# Minibinder variants against Variovorax Hcp

The target is Hcp, the type VI secretion system tube protein from Variovorax.

Target sequence: MSMTADGRLDTDEAMRMLDLALAAAGTNDMALSIENNRSPVQGESMRTYSDGKHRLDILGYDVHAGYRAAPGGGTQMLALSHLYVVRRTDSATPSIASLLRGQSPSLKLVLSIYRAGGDNIQDADPMVEFVFDEARVAEIALLTGGALGSPCEVIRFGYRSMKIEASTQRPDGTPGPKNTCELSAQGQS

Starting binder sequence: SKEIEERLEWLEGQMKMIRNFIKFLKGELEGTTSRGDRRFLRNLIRFLQDVHEAYRVEYEQLKAMQ

Co-folded model of the target and the binder:
Amino acid sequence: MSMTADGRLDTDEAMRMLDLALAAAGTNDMALSIENNRSPVQGESMRTYSDGKHRLDILGYDVHAGYRAAPGGGTQMLALSHLYVVRRTDSATPSIASLLRGQSPSLKLVLSIYRAGGDNIQDADPMVEFVFDEARVAEIALLTGGALGSPCEVIRFGYRSMKIEASTQRPDGTPGPKNTCELSAQGQS
Amino acid sequence: SKEIEERLEWLEGQMKMIRNFIKFLKGELEGTTSRGDRRFLRNLIRFLQDVHEAYRVEYEQLKAMQ
Repeated sequence: MSMTADGRLDTDEAMRMLDLALAAAGTNDMALSIENNRSPVQGESMRTYSDGKHRLDILGYDVHAGYRAAPGGGTQMLALSHLYVVRRTDSATPSIASLLRGQSPSLKLVLSIYRAGGDNIQDADPMVEFVFDEARVAEIALLTGGALGSPCEVIRFGYRSMKIEASTQRPDGTPGPKNTCELSAQGQS
Repeated sequence: SKEIEERLEWLEGQMKMIRNFIKFLKGELEGTTSRGDRRFLRNLIRFLQDVHEAYRVEYEQLKAMQ
């Protein structure tokens, strides 16, 4: 979770997010697809995916939804945090920095979460996916990597809407029903 | 009004989908032993419960306006 009121990635917050990601390392494989007008950001990942999409390996993420009371204690409203992603710096970093510099406003992000503990097979379907539409790179924090001993980064993304999707596999190996939930970020710029 | 009725229908549909999603995730949680997967699933269930409550409150407010 972001620790600042405005969600900024000062050095302490970025290092905290890295530490949390490293403490969870080896539990779930996670990947991020970033597309700018259907043009994918490519990095150094050697993983292949069943849908043929290019993805970046990530160490961790944070996104939160909760109620925000209106001033005066009136009707509560659903509020969404920005998406924070922790990853190793690689050849995708200049492309992500260019998206920040250019203020590219209509990125599509897909965050894919895979089962832990032996679910590291290539071509596995994700357990859950988060789809963010009308996204932008809002901030990048570049770090020395702490305990990893290699450069890392924390990226903050803004977005207009988030969809959460999951399905189970039936006993015969075919896809089961897809479950979805859709949210939009109201009142955020 | 027609706009309110359409929103009420949308909210009912979303809440039903969320309840099914939570049921699905609870089933996955029961069959999962990985500590990381269990934590992720519990957090996602809690997140969806919060969304459902937000939509339920909106539904009741719009219903009272009719």

Nothing here is measured in a lab: all structures and outcomes are computed predictions.

## Helix 2 and the target's nonpolar strands

Would the Leu44Phe variant bind less well than the starting design?

Prediction: Yes, less well. Like leucine, phenylalanine rests against the target's Val128, Phe130 and Ile164, but binder Phe47 loses its contact with Ile164. The larger ring may crowd this nonpolar patch.

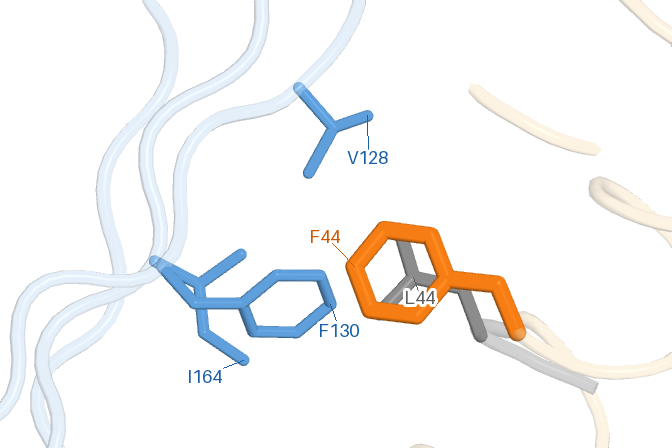
Leu44Phe, with the old side chain gray, the new one orange, and target Val128, Phe130 and Ile164 blue. Only one of the repeated predictions is pictured each time, with dashes for its possible hydrogen bonds; some don't hold up in repeat predictions, and the text doesn't count them.

What is the likely effect of Phe47Arg?

Prediction: A large loss in binding. Phenylalanine nestles among target His64, Ala65, Met162, Ile164 and Leu183, whereas the arginine variant cannot be placed reliably. Burying a charge in these mostly nonpolar surroundings is probably costly.

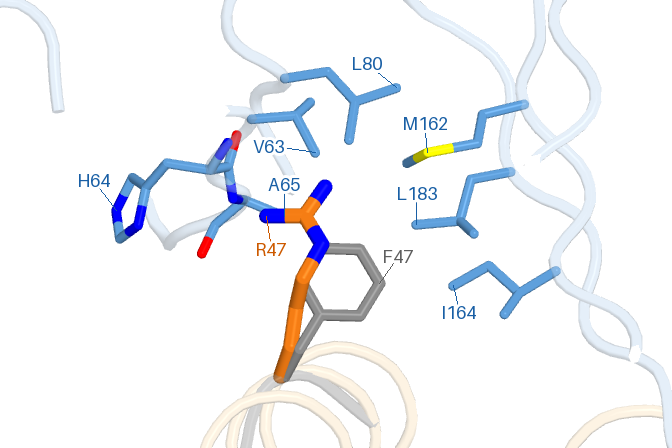
Phe47Arg laid onto the earlier pose, with target His64, Ala65, Met162, Ile164 and Leu183.

Will Leu41Pro let the binder engage Hcp more strongly?

Prediction: No, less strongly. Leucine only grazes target Met127, and proline grazes Asn28. However, binder Asp37 loses its hydrogen bonds to target Asn28 and the Ala116 backbone, suggesting that proline distorts this stretch of helix.

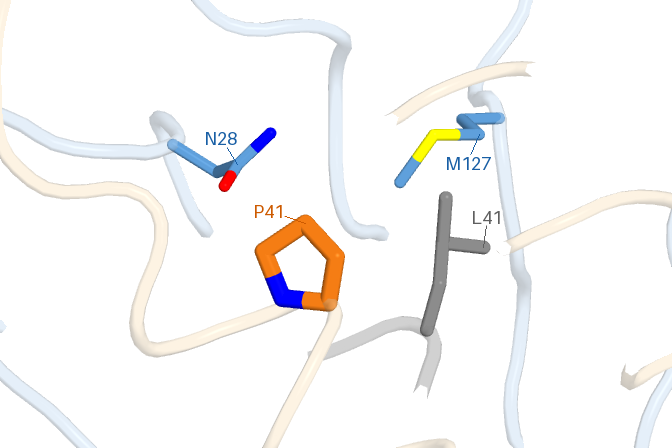
Leu41Pro beside target Asn28 and Met127.

Does Leu44Arg strengthen or weaken the complex?

Prediction: It weakens it greatly, and no dependable binding arrangement emerges. Charged arginine seems a poor substitute for leucine against the target's water-avoiding Val128, Phe130 and Ile164.

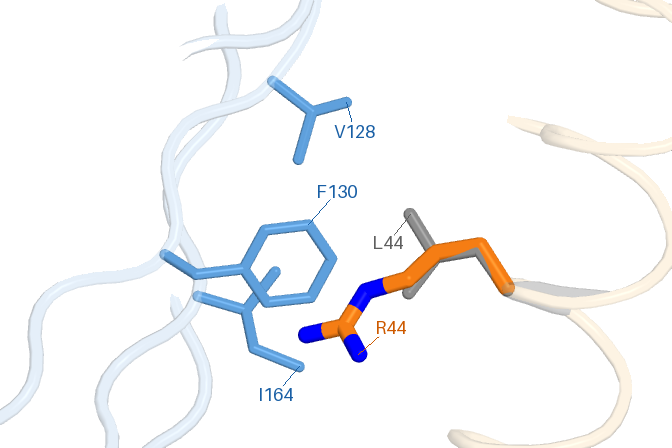
Leu44Arg laid onto the earlier pose, with target Val128, Phe130 and Ile164.

## The periphery and the pocket around target Met162

Is the Glu30Asp variant expected to keep, gain or lose binding?

Prediction: It gains binding and becomes the best design so far. Neither acidic residue makes lasting target contact from this helix 1 position. Binder Asp37 newly meets target Met127, but the contacts do not clearly explain the gain.

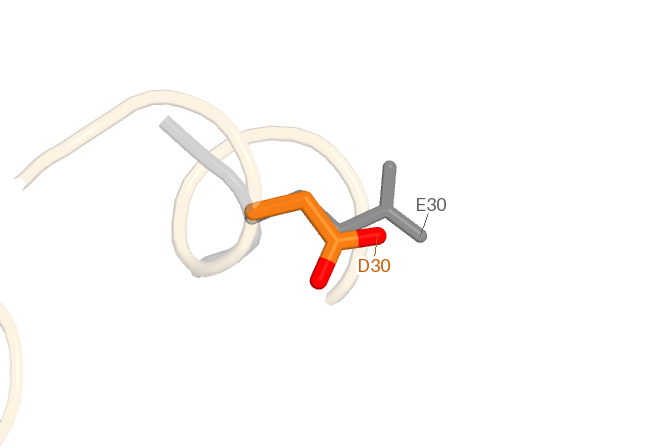
Glu30Asp, with no target residue close enough to draw.

Is it true that Phe47Tyr binds more poorly than the best design so far?

Prediction: Yes, far more poorly. Phenylalanine fits a pocket including target Val63, Met162 and Leu183, while the tyrosine variant has no reliable placement. The added hydroxyl may lack room or a hydrogen-bond partner.

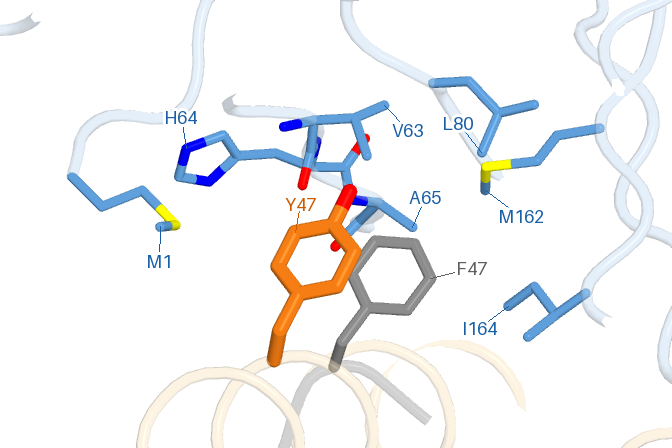
Phe47Tyr with target Val63, His64, Ala65, Leu80, Met162 and Ile164.

Would the Phe47His variant bind less well than the best design so far?

Prediction: Yes, much less well, and its position on Hcp becomes uncertain. Histidine's smaller, more polar ring probably cannot reproduce phenylalanine's packing against target Met162, Ile164 and Leu183.

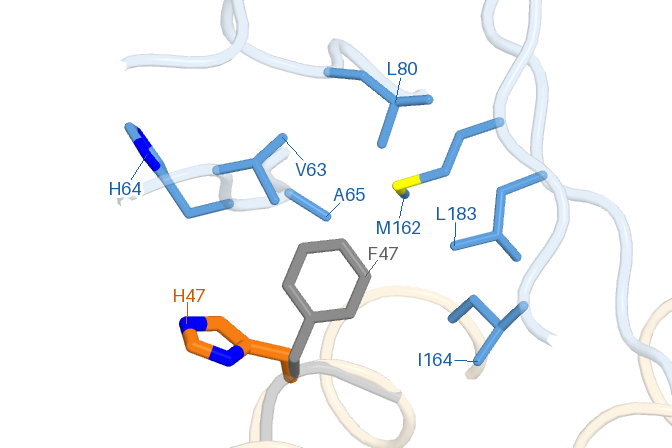
Phe47His with target Val63, His64, Ala65, Met162, Ile164 and Leu183.

What is the likely effect of Leu62Phe, near the end of helix 2?

Prediction: A gain in binding, so it is carried forward with Glu30Asp. Both residues lean on target Thr75. Binder Met17 and Phe47 pick up target Cys181 and Leu80, respectively, while losses include binder Glu28's salt bridge to target Arg115. A subtle reseating may explain the benefit.

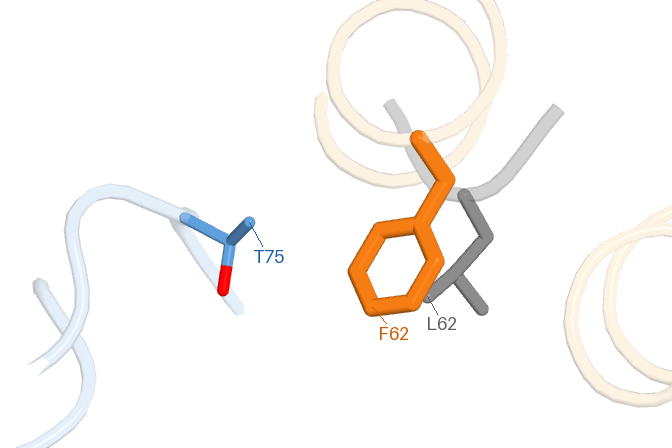
Leu62Phe beside target Thr75.

## The contact faces of both helices

Will Met17Glu, Phe21Arg and Asp37Trp together let the binder engage more strongly?

Prediction: No, far less strongly, with no trustworthy placement. Beforehand, helix 1's Met17 and Phe21 cover target Cys181, with Phe21 also reaching target Ile164 and Ala166, and binder Asp37 hydrogen-bonds to target Asn28 and Ala116. New charges could spoil that packing and tryptophan those bonds, but no single mutation can be blamed.

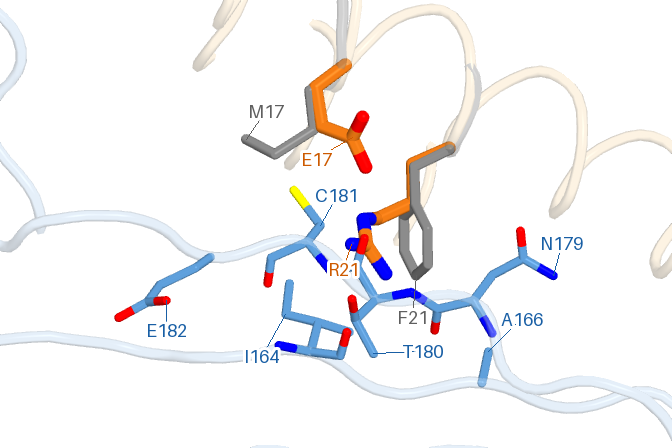
Phe21Arg and Met17Glu laid onto the earlier pose, with target Ile164, Ala166 and Cys181.

Does combining Phe24Leu, Glu28Asn and Phe47Ile strengthen or weaken the complex?

Prediction: It weakens it. Binder position 24 loses target Ala166, and position 28 trades packing against target Thr168 for a hydrogen bond to the Ser167 backbone. Isoleucine at 47 merely brushes target Ala65. Losing aromatic packing plausibly hurts, though the individual effects cannot be separated.

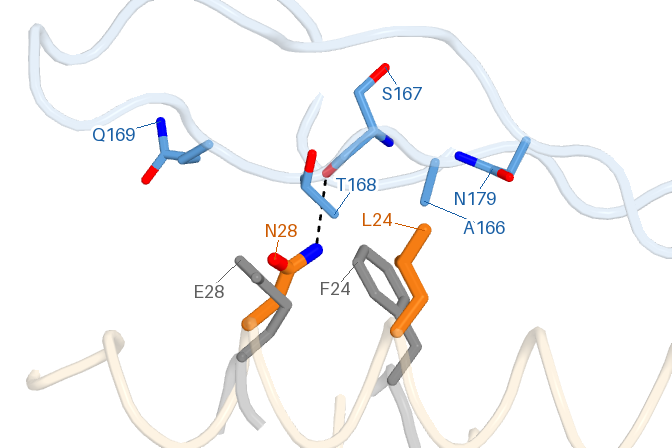
Phe24Leu and Glu28Asn with target Ala166, Ser167, Thr168 and Asn179.

With binder Phe62 now present, should Phe47Tyr keep, gain or lose binding?

Prediction: It suffers a large loss. Tyrosine retains target His64, Ala65, Met162 and Leu183 but gives up Val63 and Leu80, consistent with a hydroxyl fitting poorly among nonpolar side chains.

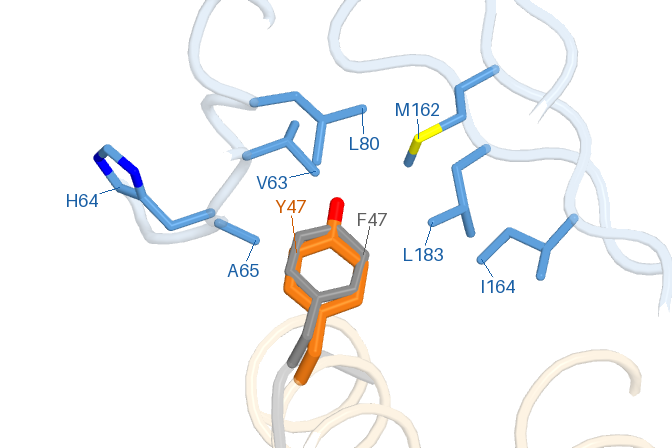
Phe47Tyr with target Val63, His64, Ala65, Leu80, Met162 and Leu183.

Is it fair to expect poorer binding from Arg7Lys, Ile18Leu and Tyr55Met together?

Prediction: No, binding is comparable, and the best design so far stays unchanged. Binder position 7 loses a faint contact with target Met77, position 18 still skims target Cys181 and Leu183, and position 55 loosens against target Leu78. These contacts may matter little, or the effects may offset one another.

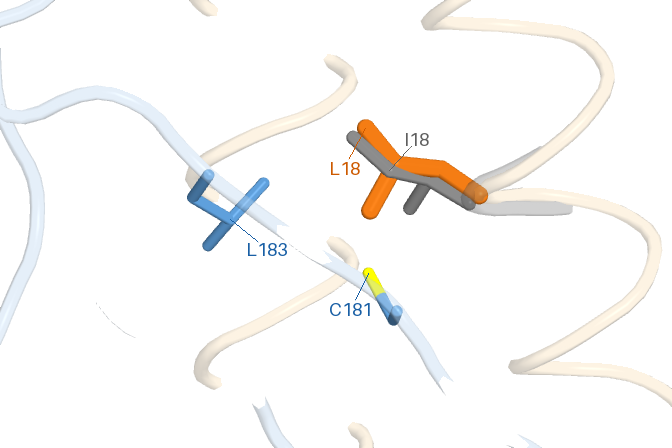
Ile18Leu beside target Cys181 and Leu183.

Would the Val51Met variant bind less well than the best design so far?

Prediction: Yes, less well. From helix 2, methionine keeps valine's contacts with target Leu78 and Leu183 and adds Ala65 and Leu80. Yet binder Phe47 loses target Val63, so the longer chain may intrude on its neighbour's pocket.

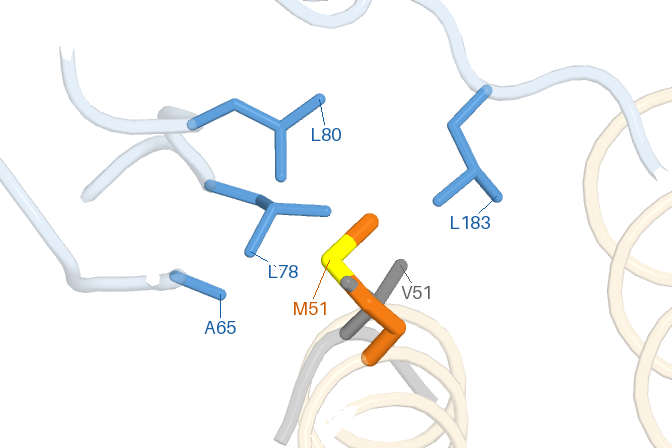
Val51Met with target Ala65, Leu78, Leu80 and Leu183.

What is Phe47Ser likely to do?

Prediction: Cause a large loss in binding. Small, polar serine holds none of phenylalanine's contacts steadily, presumably leaving the pocket around target Val63, Leu80 and Met162 unfilled.

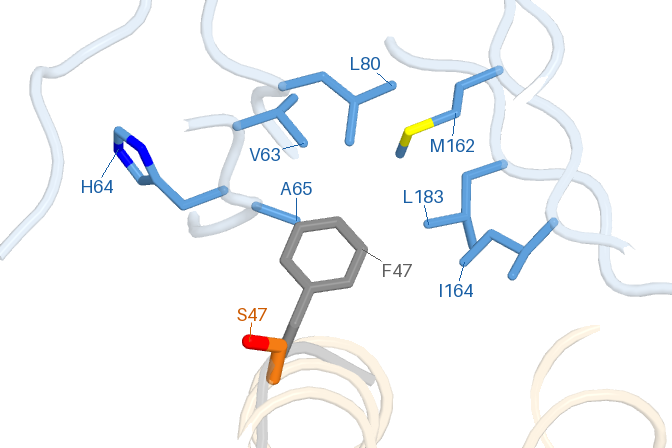
Phe47Ser with target Val63, Ala65, Leu80, Met162 and Leu183.

## The rim near target Met127 and Ala116

Will Leu41Tyr let the binder hold Hcp more strongly?

Prediction: Yes, more strongly, and the mutation joins Glu30Asp and Leu62Phe. Leucine has no persistent target contact at this stage, whereas tyrosine lies against target Met127. Its ring probably offers a useful surface to the methionine's sulfur-containing side chain.

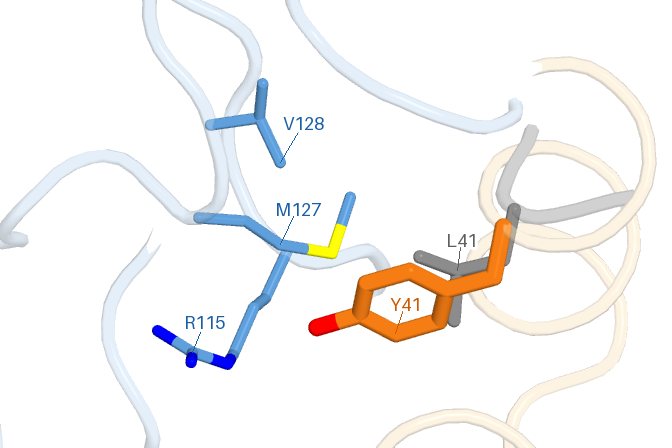
Leu41Tyr with target Arg115, Met127 and Val128.

Do Ile18Val, Gly36Gln and Phe62Leu together strengthen or weaken the complex?

Prediction: They strengthen it, and all are kept. On helix 2, glutamine settles against target Thr27 and Ala116, where glycine scarcely reaches Thr27 and Asn28. Binder position 18 eases away from target Leu183, and position 62 still meets target Thr75. Glutamine's reach may help, but no variant isolates it.

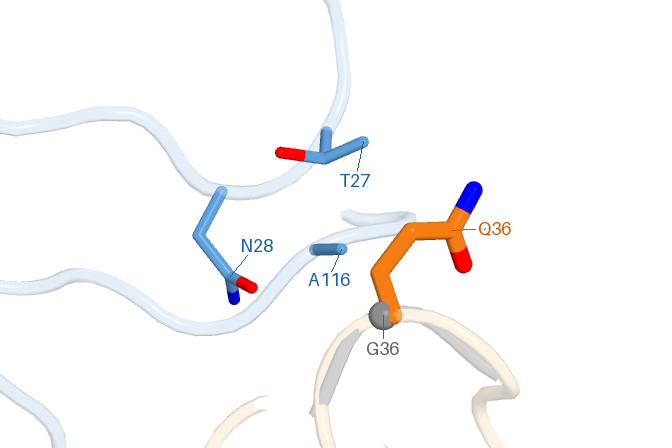
Gly36Gln with target Thr27, Asn28 and Ala116.

## The whole interface

The best design overall carries Ile18Val, Glu30Asp, Gly36Gln and Leu41Tyr, with position 62 back to leucine. It is predicted to bind far better than the start, through a confidently modelled interface.

Final binder sequence: SKEIEERLEWLEGQMKMVRNFIKFLKGELDGTTSRQDRRFYRNLIRFLQDVHEAYRVEYEQLKAMQ

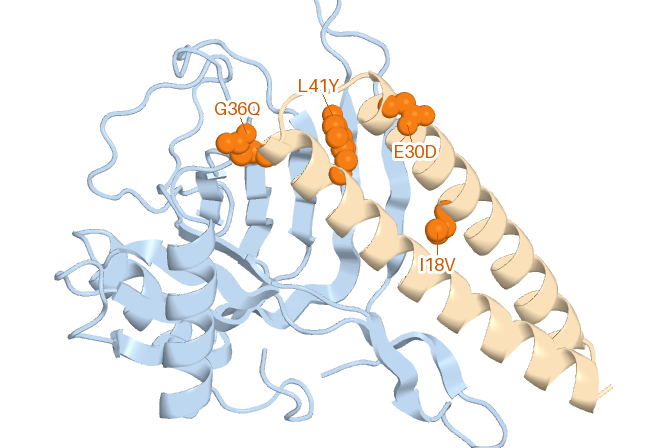
The final complex, with the target pale blue, the binder pale orange, and side chains differing from the start as orange spheres.

The predictions favor a closely fitted nonpolar core on binder helix 2: phenylalanine at 47, leucine at 44 and compact valine at 51. Binder Phe40 extends this face, and Met17, Phe21 and Phe24 cover target strands from helix 1, although none of these four is tested alone.

At the rim, the favored designs keep binder Asp37's hydrogen bonds and place Tyr41 against target Met127. They also have aspartate at binder position 30, for unclear reasons, and may benefit from glutamine at 36. The predictions argue against charge at 44 or 47, polar or smaller replacements at 47, extra bulk at 44 or 51, and proline at 41.